Mutations in a minibinder against small ribosomal subunit protein uS11

Target, uS11: MVKKVKKEKKYVAVGNAYVTTSFNNTKITITDTNGNVIAWCSSGINKFKGAKKSTPFAAQTNAEIACKKARDFGLKNIIYLYIKGPGAGKESAARVISQYFKVQYIKEITPVPHNGCRPRKKRRV

Starting binder: PNPFAGFVGGVDAEDPDDQRNARSFLRYYLDQFDSDEDLERAVRESIREYGQGVSPEEAERIIRMFLRIYRELLQ

Here is the predicted structure of the unmutated complex.
């Protein structure tokens, strides 16, 4: 038993952000420049029903929660915003993060899930 | 206030990535808690505030995850 409520949070002015979407989950992770996680939010499978787990709404909600926590650390600048995963949720999350912080670079890693089924034919092969 | 305010209910305690993130996050806030009970109270408050409905079983898993991590970090 002792005190520790009211202890000051650490301050991180510059960091990186990661948006990872999948078929079952949307995760927003914000780190300092050393890779230490200062805030994150993940929608567990039981928070959103089935196909809505990758929706823009879930991604936006998770991003807002993570960004609000990161602002408590004093975060102002994101050097790299990494975006990975399928679907429209990644754009919604990226927009929220850019509204909360000044983002220097955005790197998109995965445009589509797999090549097992082409989305539309531009060419027949 | 509560470092967990409003978001811990969205955590999936069985997801290895969430477990790792929780460890990194709790390391930043380790000084905010004096005891297992203090941490558990903060986590319970965050789950209650999350607003999306967390089952008692999910809540217990989240709490156990944070307590396990907290004890490991205090070594």
């Amino acid at each position: 038993m002792v005190k520790k409520v009211k202890k000051e949070k650490k301050y991180v002015a510059v960091g990186n952000a990661y948006v990872t979407t999948s078929f079952n989950n949307t995760k927003i992770t914000i780190t300092d420049t050393n890779g230490n996680v200062i805030a994150w939010c993940s929608s567990g499978i039981n928070k959103f029903k089935g196909a809505k787990k990758s929706t823009p709404f879930a991604a936006q909600t998770n991003a807002e929660i993570a960004c609000k926590k990161a602002r408590d650390f004093g975060l102002k600048n994101i050097i790299y915003l990494y975006i990975k995963g399928p679907g429209a949720g990644k754009e919604s999350a990226a927009r929220v993060i850019s509204q909360y912080f000044k983002v220097q670079y955005i790197k998109e890693i995965t445009p589509v899930p797999h090549n097992g089924c082409r989305p539309r034919k531009k060419r027949r092969v | 206030p509560n470092p967990f305010a409003g978001f811990v209910g969205g955590v999936d305690a069985e997801d290895p990535d969430d477990q790792r993130n929780a460890r990194s996050f709790l390391r930043y806030y380790l000084d905010q808690f004096d005891s297992d009970e203090d941490l558990e109270r903060a986590v319970r408050e965050s789950i209650r505030e999350y607003g999306q409905g967390v089952s008692p079983e999910e809540a217990e898993r989240i709490i156990r995850m944070f307590l396990r991590i907290y004890r490991e970090l205090l070594q």

Every structure and outcome described here is a computed prediction, not a laboratory measurement.

1. Binding under A22Y/D31L/D34T is predicted to be impaired. In the starting binder, A22 and D31 of helix 1 lie against the target's W40 and K7, and loop residue D34 forms a salt bridge with the target's K4. The variant has no reliable pose. Crowding at W40 or the loss of two acids facing lysines could be responsible.

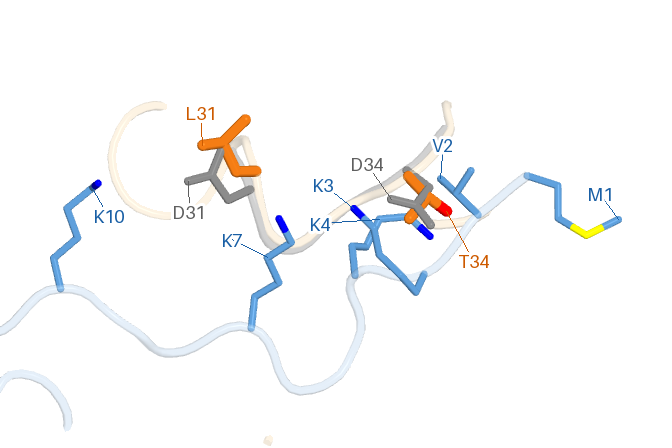
D31L and D34T laid onto the earlier pose near the target's K4, K7 and K10, with old side chains gray, new ones orange and target residues blue. Each close-up shows one of several predicted models, with close polar atoms joined by dashes; only those that persist from model to model count as bonds in the text.

2. N21Y is a predicted loss for binding. The helix 1 asparagine hydrogen-bonds to the target's T29 and touches V37 and W40. With tyrosine, no convincing complex emerges, which suggests that the larger ring is hard to accommodate in this design.

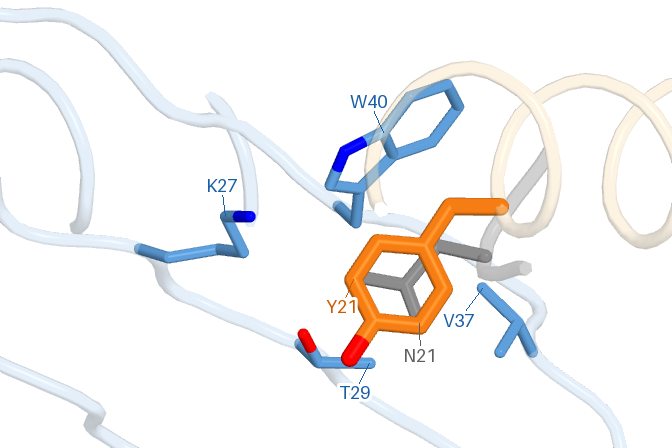
N21Y beside the target's T29, V37 and W40.

3. F4Y/F7L/G9E likely favors complex formation and becomes the best design so far. All three sit in the binder's opening loop. Y4 meets the target's V5, while L7 gives up phenylalanine's packing on the target's W40 and I65 and only grazes K69. Where glycine made little contact, E9 rests on the target's I65 and hydrogen-bonds through its backbone to K69.

The pose shifts, pairing the binder's G10 backbone with that of the target's S42 and bringing its F25 onto the target's F73. Binder residues D18 and E58 lose salt bridges, and P3 a hydrogen bond. The reseated loop may outweigh these losses, though no single mutation can be credited.

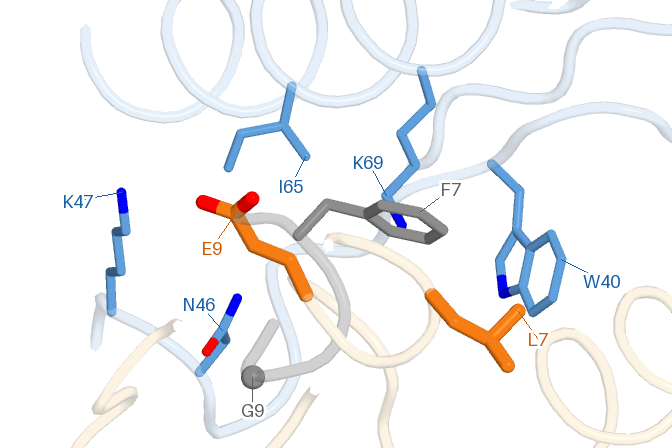
G9E and F7L near the target's W40, I65 and K69.

4. Predicted binding under G10Q/D31R/Q32F is impaired, and the pose becomes uncertain. Loop residue G10 had paired with the target's S42 backbone. In helix 1, D31 had bridged to the target's K10, and Q32 had hydrogen-bonded to the target's E8 backbone. Arginine could repel that lysine, and phenylalanine cannot replace glutamine's hydrogen bond.

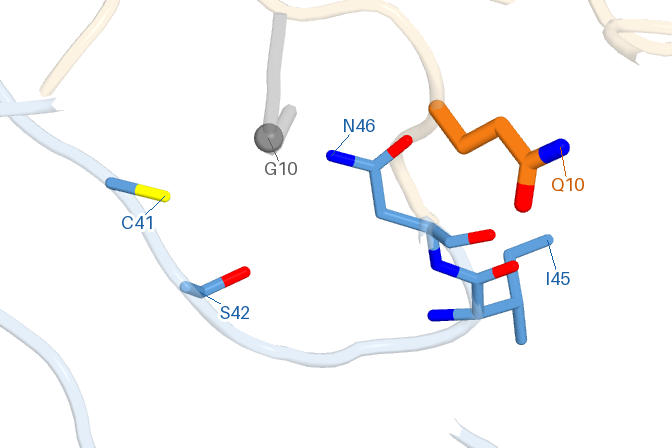
G10Q laid onto the earlier pose near the target's C41 and S42.

5. D18L/Y29E/Q32Y is a large predicted loss, with no dependable pose. Along helix 1, D18 had hydrogen-bonded to the target's S42, Q32 to the target's E8 backbone, and Y29 had covered the target's K10, I38 and F73. Leucine removes a polar partner, and glutamate puts charge beside hydrophobic residues, both plausible penalties.

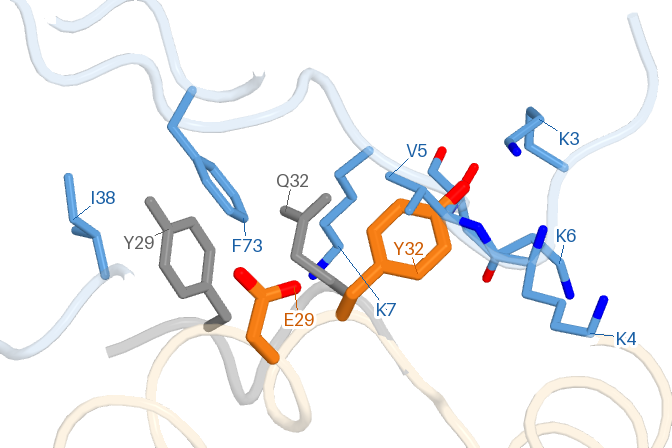
Q32Y and Y29E laid onto the earlier pose near the target's K7, I38 and F73.

6. G6R likely favors complex formation by a wide margin and is carried forward. The loop glycine offered only a backbone hydrogen bond to the target's K69. Arginine lies along the target's K68 and K69 and forms a salt bridge with D72, apparently outweighing the nearby positive charges of K68 and R71. As the pose shifts, binder P3 reaches the target's D72, the L7 backbone bonds to the target's K69, and G10 extends its backbone pairing to the target's S43.

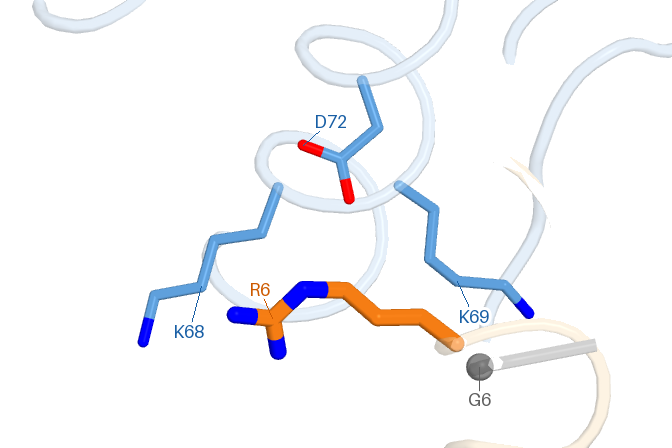
G6R beside the target's K68, K69 and D72.

7. Binding under R6D/Y28T/F66M is predicted to be severely impaired. D6 still touches the target's K69 but faces D72 with a like charge. T28 in helix 1 keeps its backbone bond to the target's K10 but no longer packs against it, and M66 in helix 3 loses phenylalanine's contact with the target's W40. The charge reversal and the lost rings may all contribute.

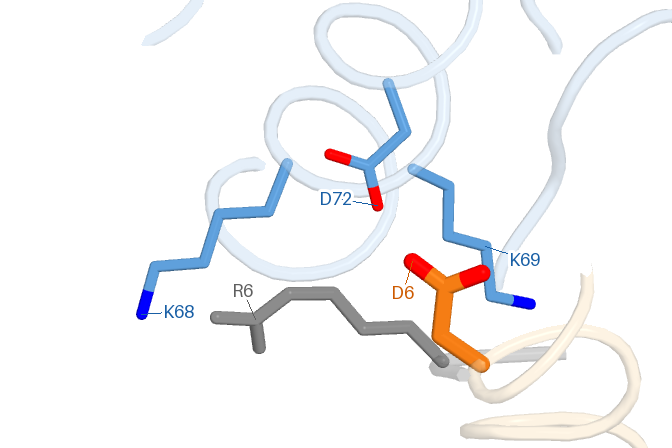
R6D beside the target's K68, K69 and D72.

8. L7D/G10I/F25L is a major predicted loss, leaving the binder without a settled position. L7 and G10 had held the target's K69, S42 and S43 through backbone hydrogen bonds, while F25 in helix 1 spanned the target's I38, W40 and F73. A branched residue may distort the loop, and leucine may cover that hydrophobic patch less fully.

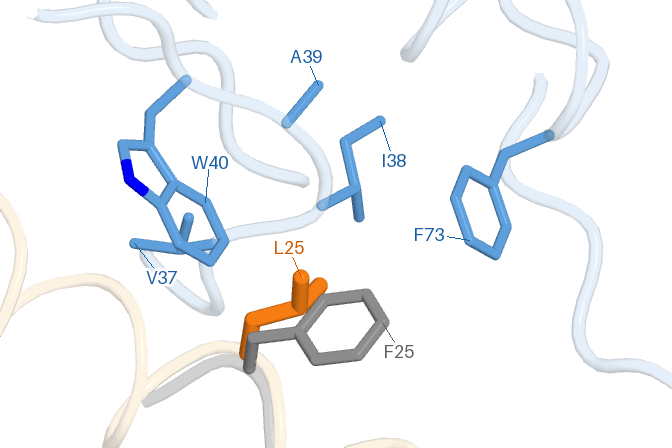
F25L laid onto the earlier pose near the target's I38, W40 and F73.

9. D15S/E58Q/F66Y likely disfavors complex formation strongly, and no clear pose remains. Loop residue D15 and helix 3 residue E58 had formed salt bridges with the target's K27 and K47, which neutral side chains cannot preserve. Tyrosine also adds a hydroxyl to the ring that met the target's W40.

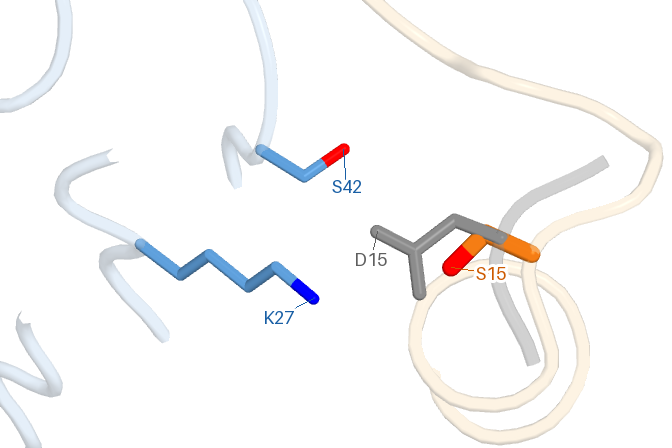
D15S laid onto the earlier pose near the target's K27 and S42.

10. Binding under N21Y/Y28F/A42I is predicted to improve, making this the best design so far. Y21 trades asparagine's hydrogen bond and its contact with the target's V37 for packing on T29, and stays against W40. F28 retains its contacts with the target's K10 and N36 and adds V12 and I38, a nonpolar surface that may suit a ring without a hydroxyl. Position 42, in helix 2, makes no lasting target contact before or after. N21Y alone was unfavorable in variant 2, so its effect may depend on the shifted pose, or its companions may compensate for it.

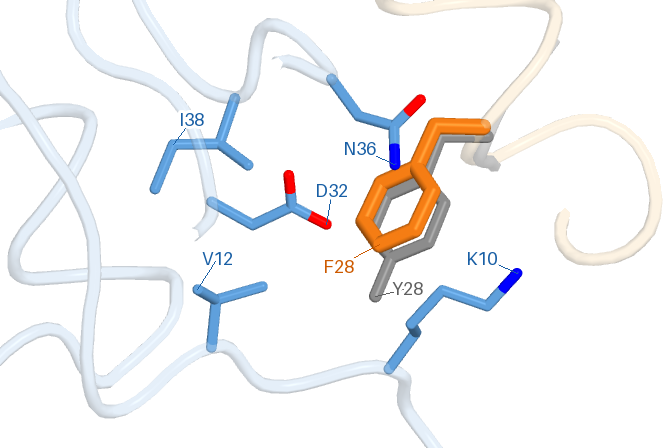
Y28F among the target's K10, V12, N36 and I38.

11. G10N/F28N/Q52L is a large predicted loss for binding. N10 touches the target's C41, G44 and I65 but forfeits the backbone pairing with S42 and S43. N28 gains hydrogen bonds to the target's K10 and N36 while leaving V12 and I38. Loop position 52 stays clear of the target, and binder D15 loses its bridge to the target's K27. The new contacts seem poor substitutes for backbone pairing and hydrophobic cover.

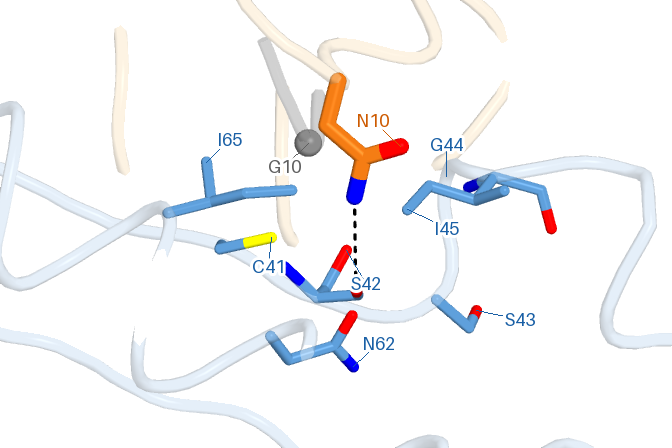
G10N near the target's C41, S42, S43 and I65.

12. Y4F likely leaves complex formation about unchanged, and Y4 is retained. Either ring at this loop position rests on the target's F73, so the hydroxyl appears dispensable.

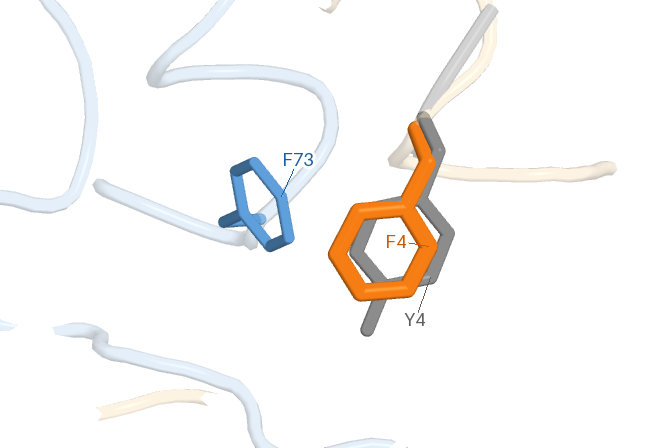
Y4F beside the target's F73.

13. Predicted binding under L7Q/A22W/Y29G is heavily impaired, with no trustworthy pose. L7 had bonded to the target's K69 through its backbone, which glutamine could in principle also do. The helix 1 mutations look more disruptive: tryptophan may crowd the target's W40, and glycine removes the ring covering the target's K10, I38 and F73.

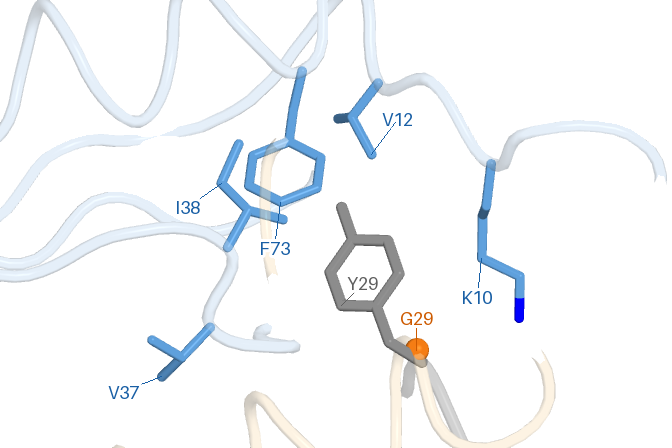
Y29G laid onto the earlier pose near the target's K10, I38 and F73.

14. E9R/F28Y/Q32E is a steep predicted loss, and the complex is no longer well defined. Arginine reverses the charge of a loop residue lying by the target's I65 and K69, while glutamate cannot donate glutamine's hydrogen bond to the target's E8 backbone. Tyrosine 28 restores a hydroxyl near the target's V12 and I38, but earlier designs tolerated it, so it seems a less likely cause.

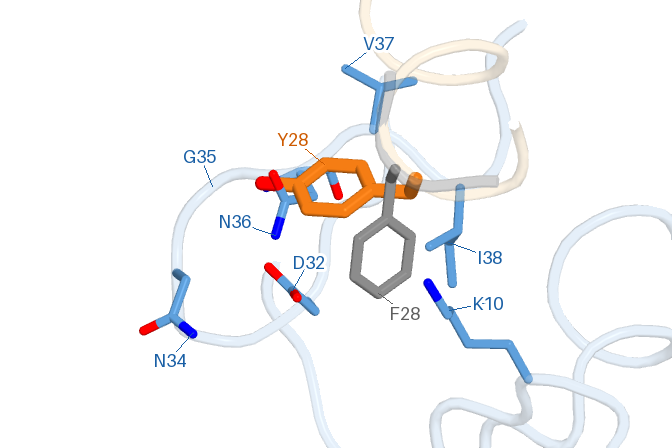
F28Y laid onto the earlier pose near the target's K10, N36 and I38.

15. G10V/Y50F/F66E likely works strongly against complex formation and yields no credible pose. Valine may hinder the loop's backbone pairing with the target's S42 and S43, and glutamate replaces a ring on the target's W40 with a charge. Y50 in helix 2 had no persistent target contact, so contacts say little about its role.

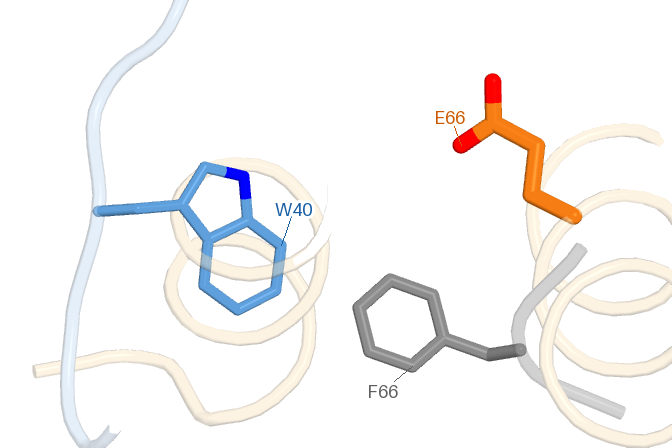
F66E laid onto the earlier pose near the target's W40.

16. Binding under E9P is predicted to be greatly impaired, and the placement is unresolved. E9 had rested on the target's I65, with its backbone bonded to K69. Proline removes the acid and restricts the backbone immediately before binder G10, which may prevent the loop from fitting.

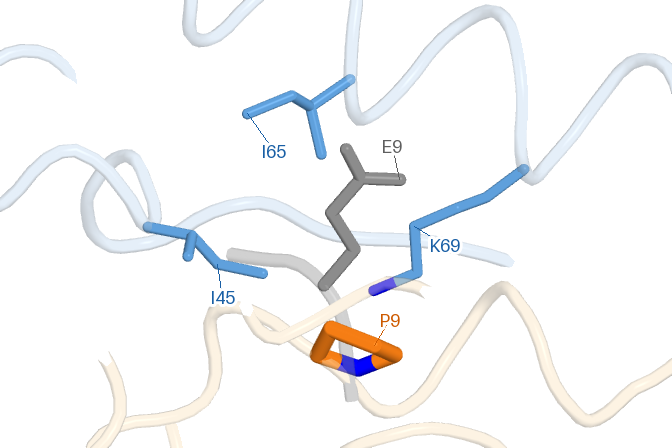
E9P laid onto the earlier pose near the target's I65 and K69.

17. E9R/D15F/Y21F is a large predicted loss, again without a reliable pose. Arginine brings positive charge near the target's K69, F15 cannot bridge to the target's K27, and F21 drops the hydroxyl from the ring on the target's T29 and W40. Losing two loop acids against a basic target is a plausible explanation.

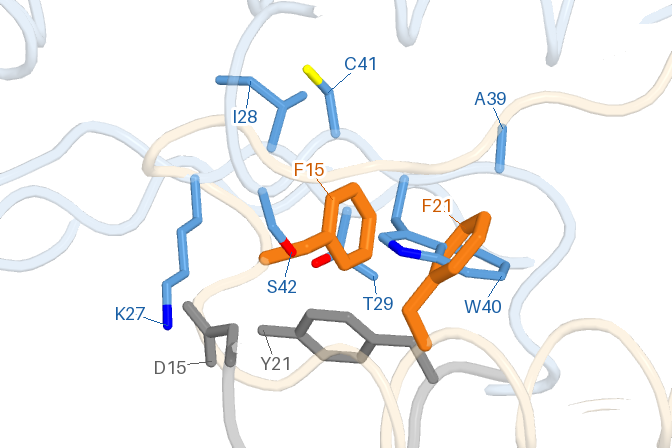
Y21F and D15F laid onto the earlier pose near the target's K27, T29 and W40.

The best design overall is variant 10, which carries F4Y/G6R/F7L/G9E/N21Y/Y28F/A42I. It has a confidently modelled interface and is predicted to bind far better than the starting binder.

Final binder: PNPYARLVEGVDAEDPDDQRYARSFLRFYLDQFDSDEDLERIVRESIREYGQGVSPEEAERIIRMFLRIYRELLQ

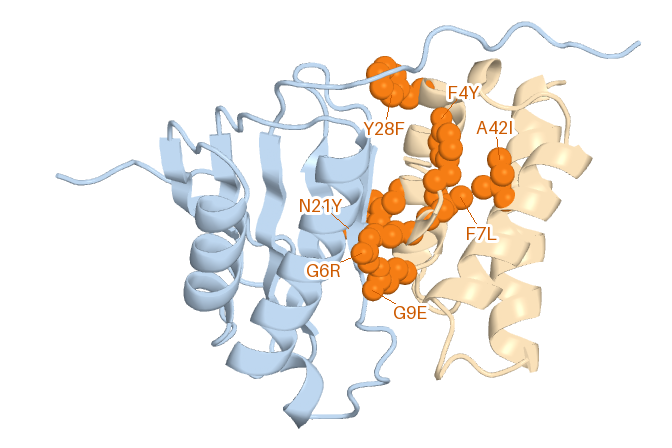
The final complex, with the target pale blue, the binder pale orange and side chains that differ from the start as orange spheres.

The predictions favor a binder that covers the target's V12, I38, W40 and F73 with rings: F25, F28 and Y29 in helix 1, supported by Y21 and F66, with small A22 against the tryptophan. In the opening loop, they favor either tyrosine or phenylalanine at 4, arginine at 6 to reach the target's D72, glutamate at 9 by the target's I65 and K69, and glycine at 10 for backbone pairing with the target's S42 and S43. Around the edge, binder acids D15, D17 and D31 meet the target's K27 and K10, while D18 and Q32 supply hydrogen bonds.

The predictions disfavor proline or arginine at binder position 9, any of the side chains tried at 10, bulk at 22, small or charged replacements for the rings, and removal of acids facing lysines. Most of these preferences are inferred from combined mutations, and the evidence is most direct at positions 4, 6 and 9.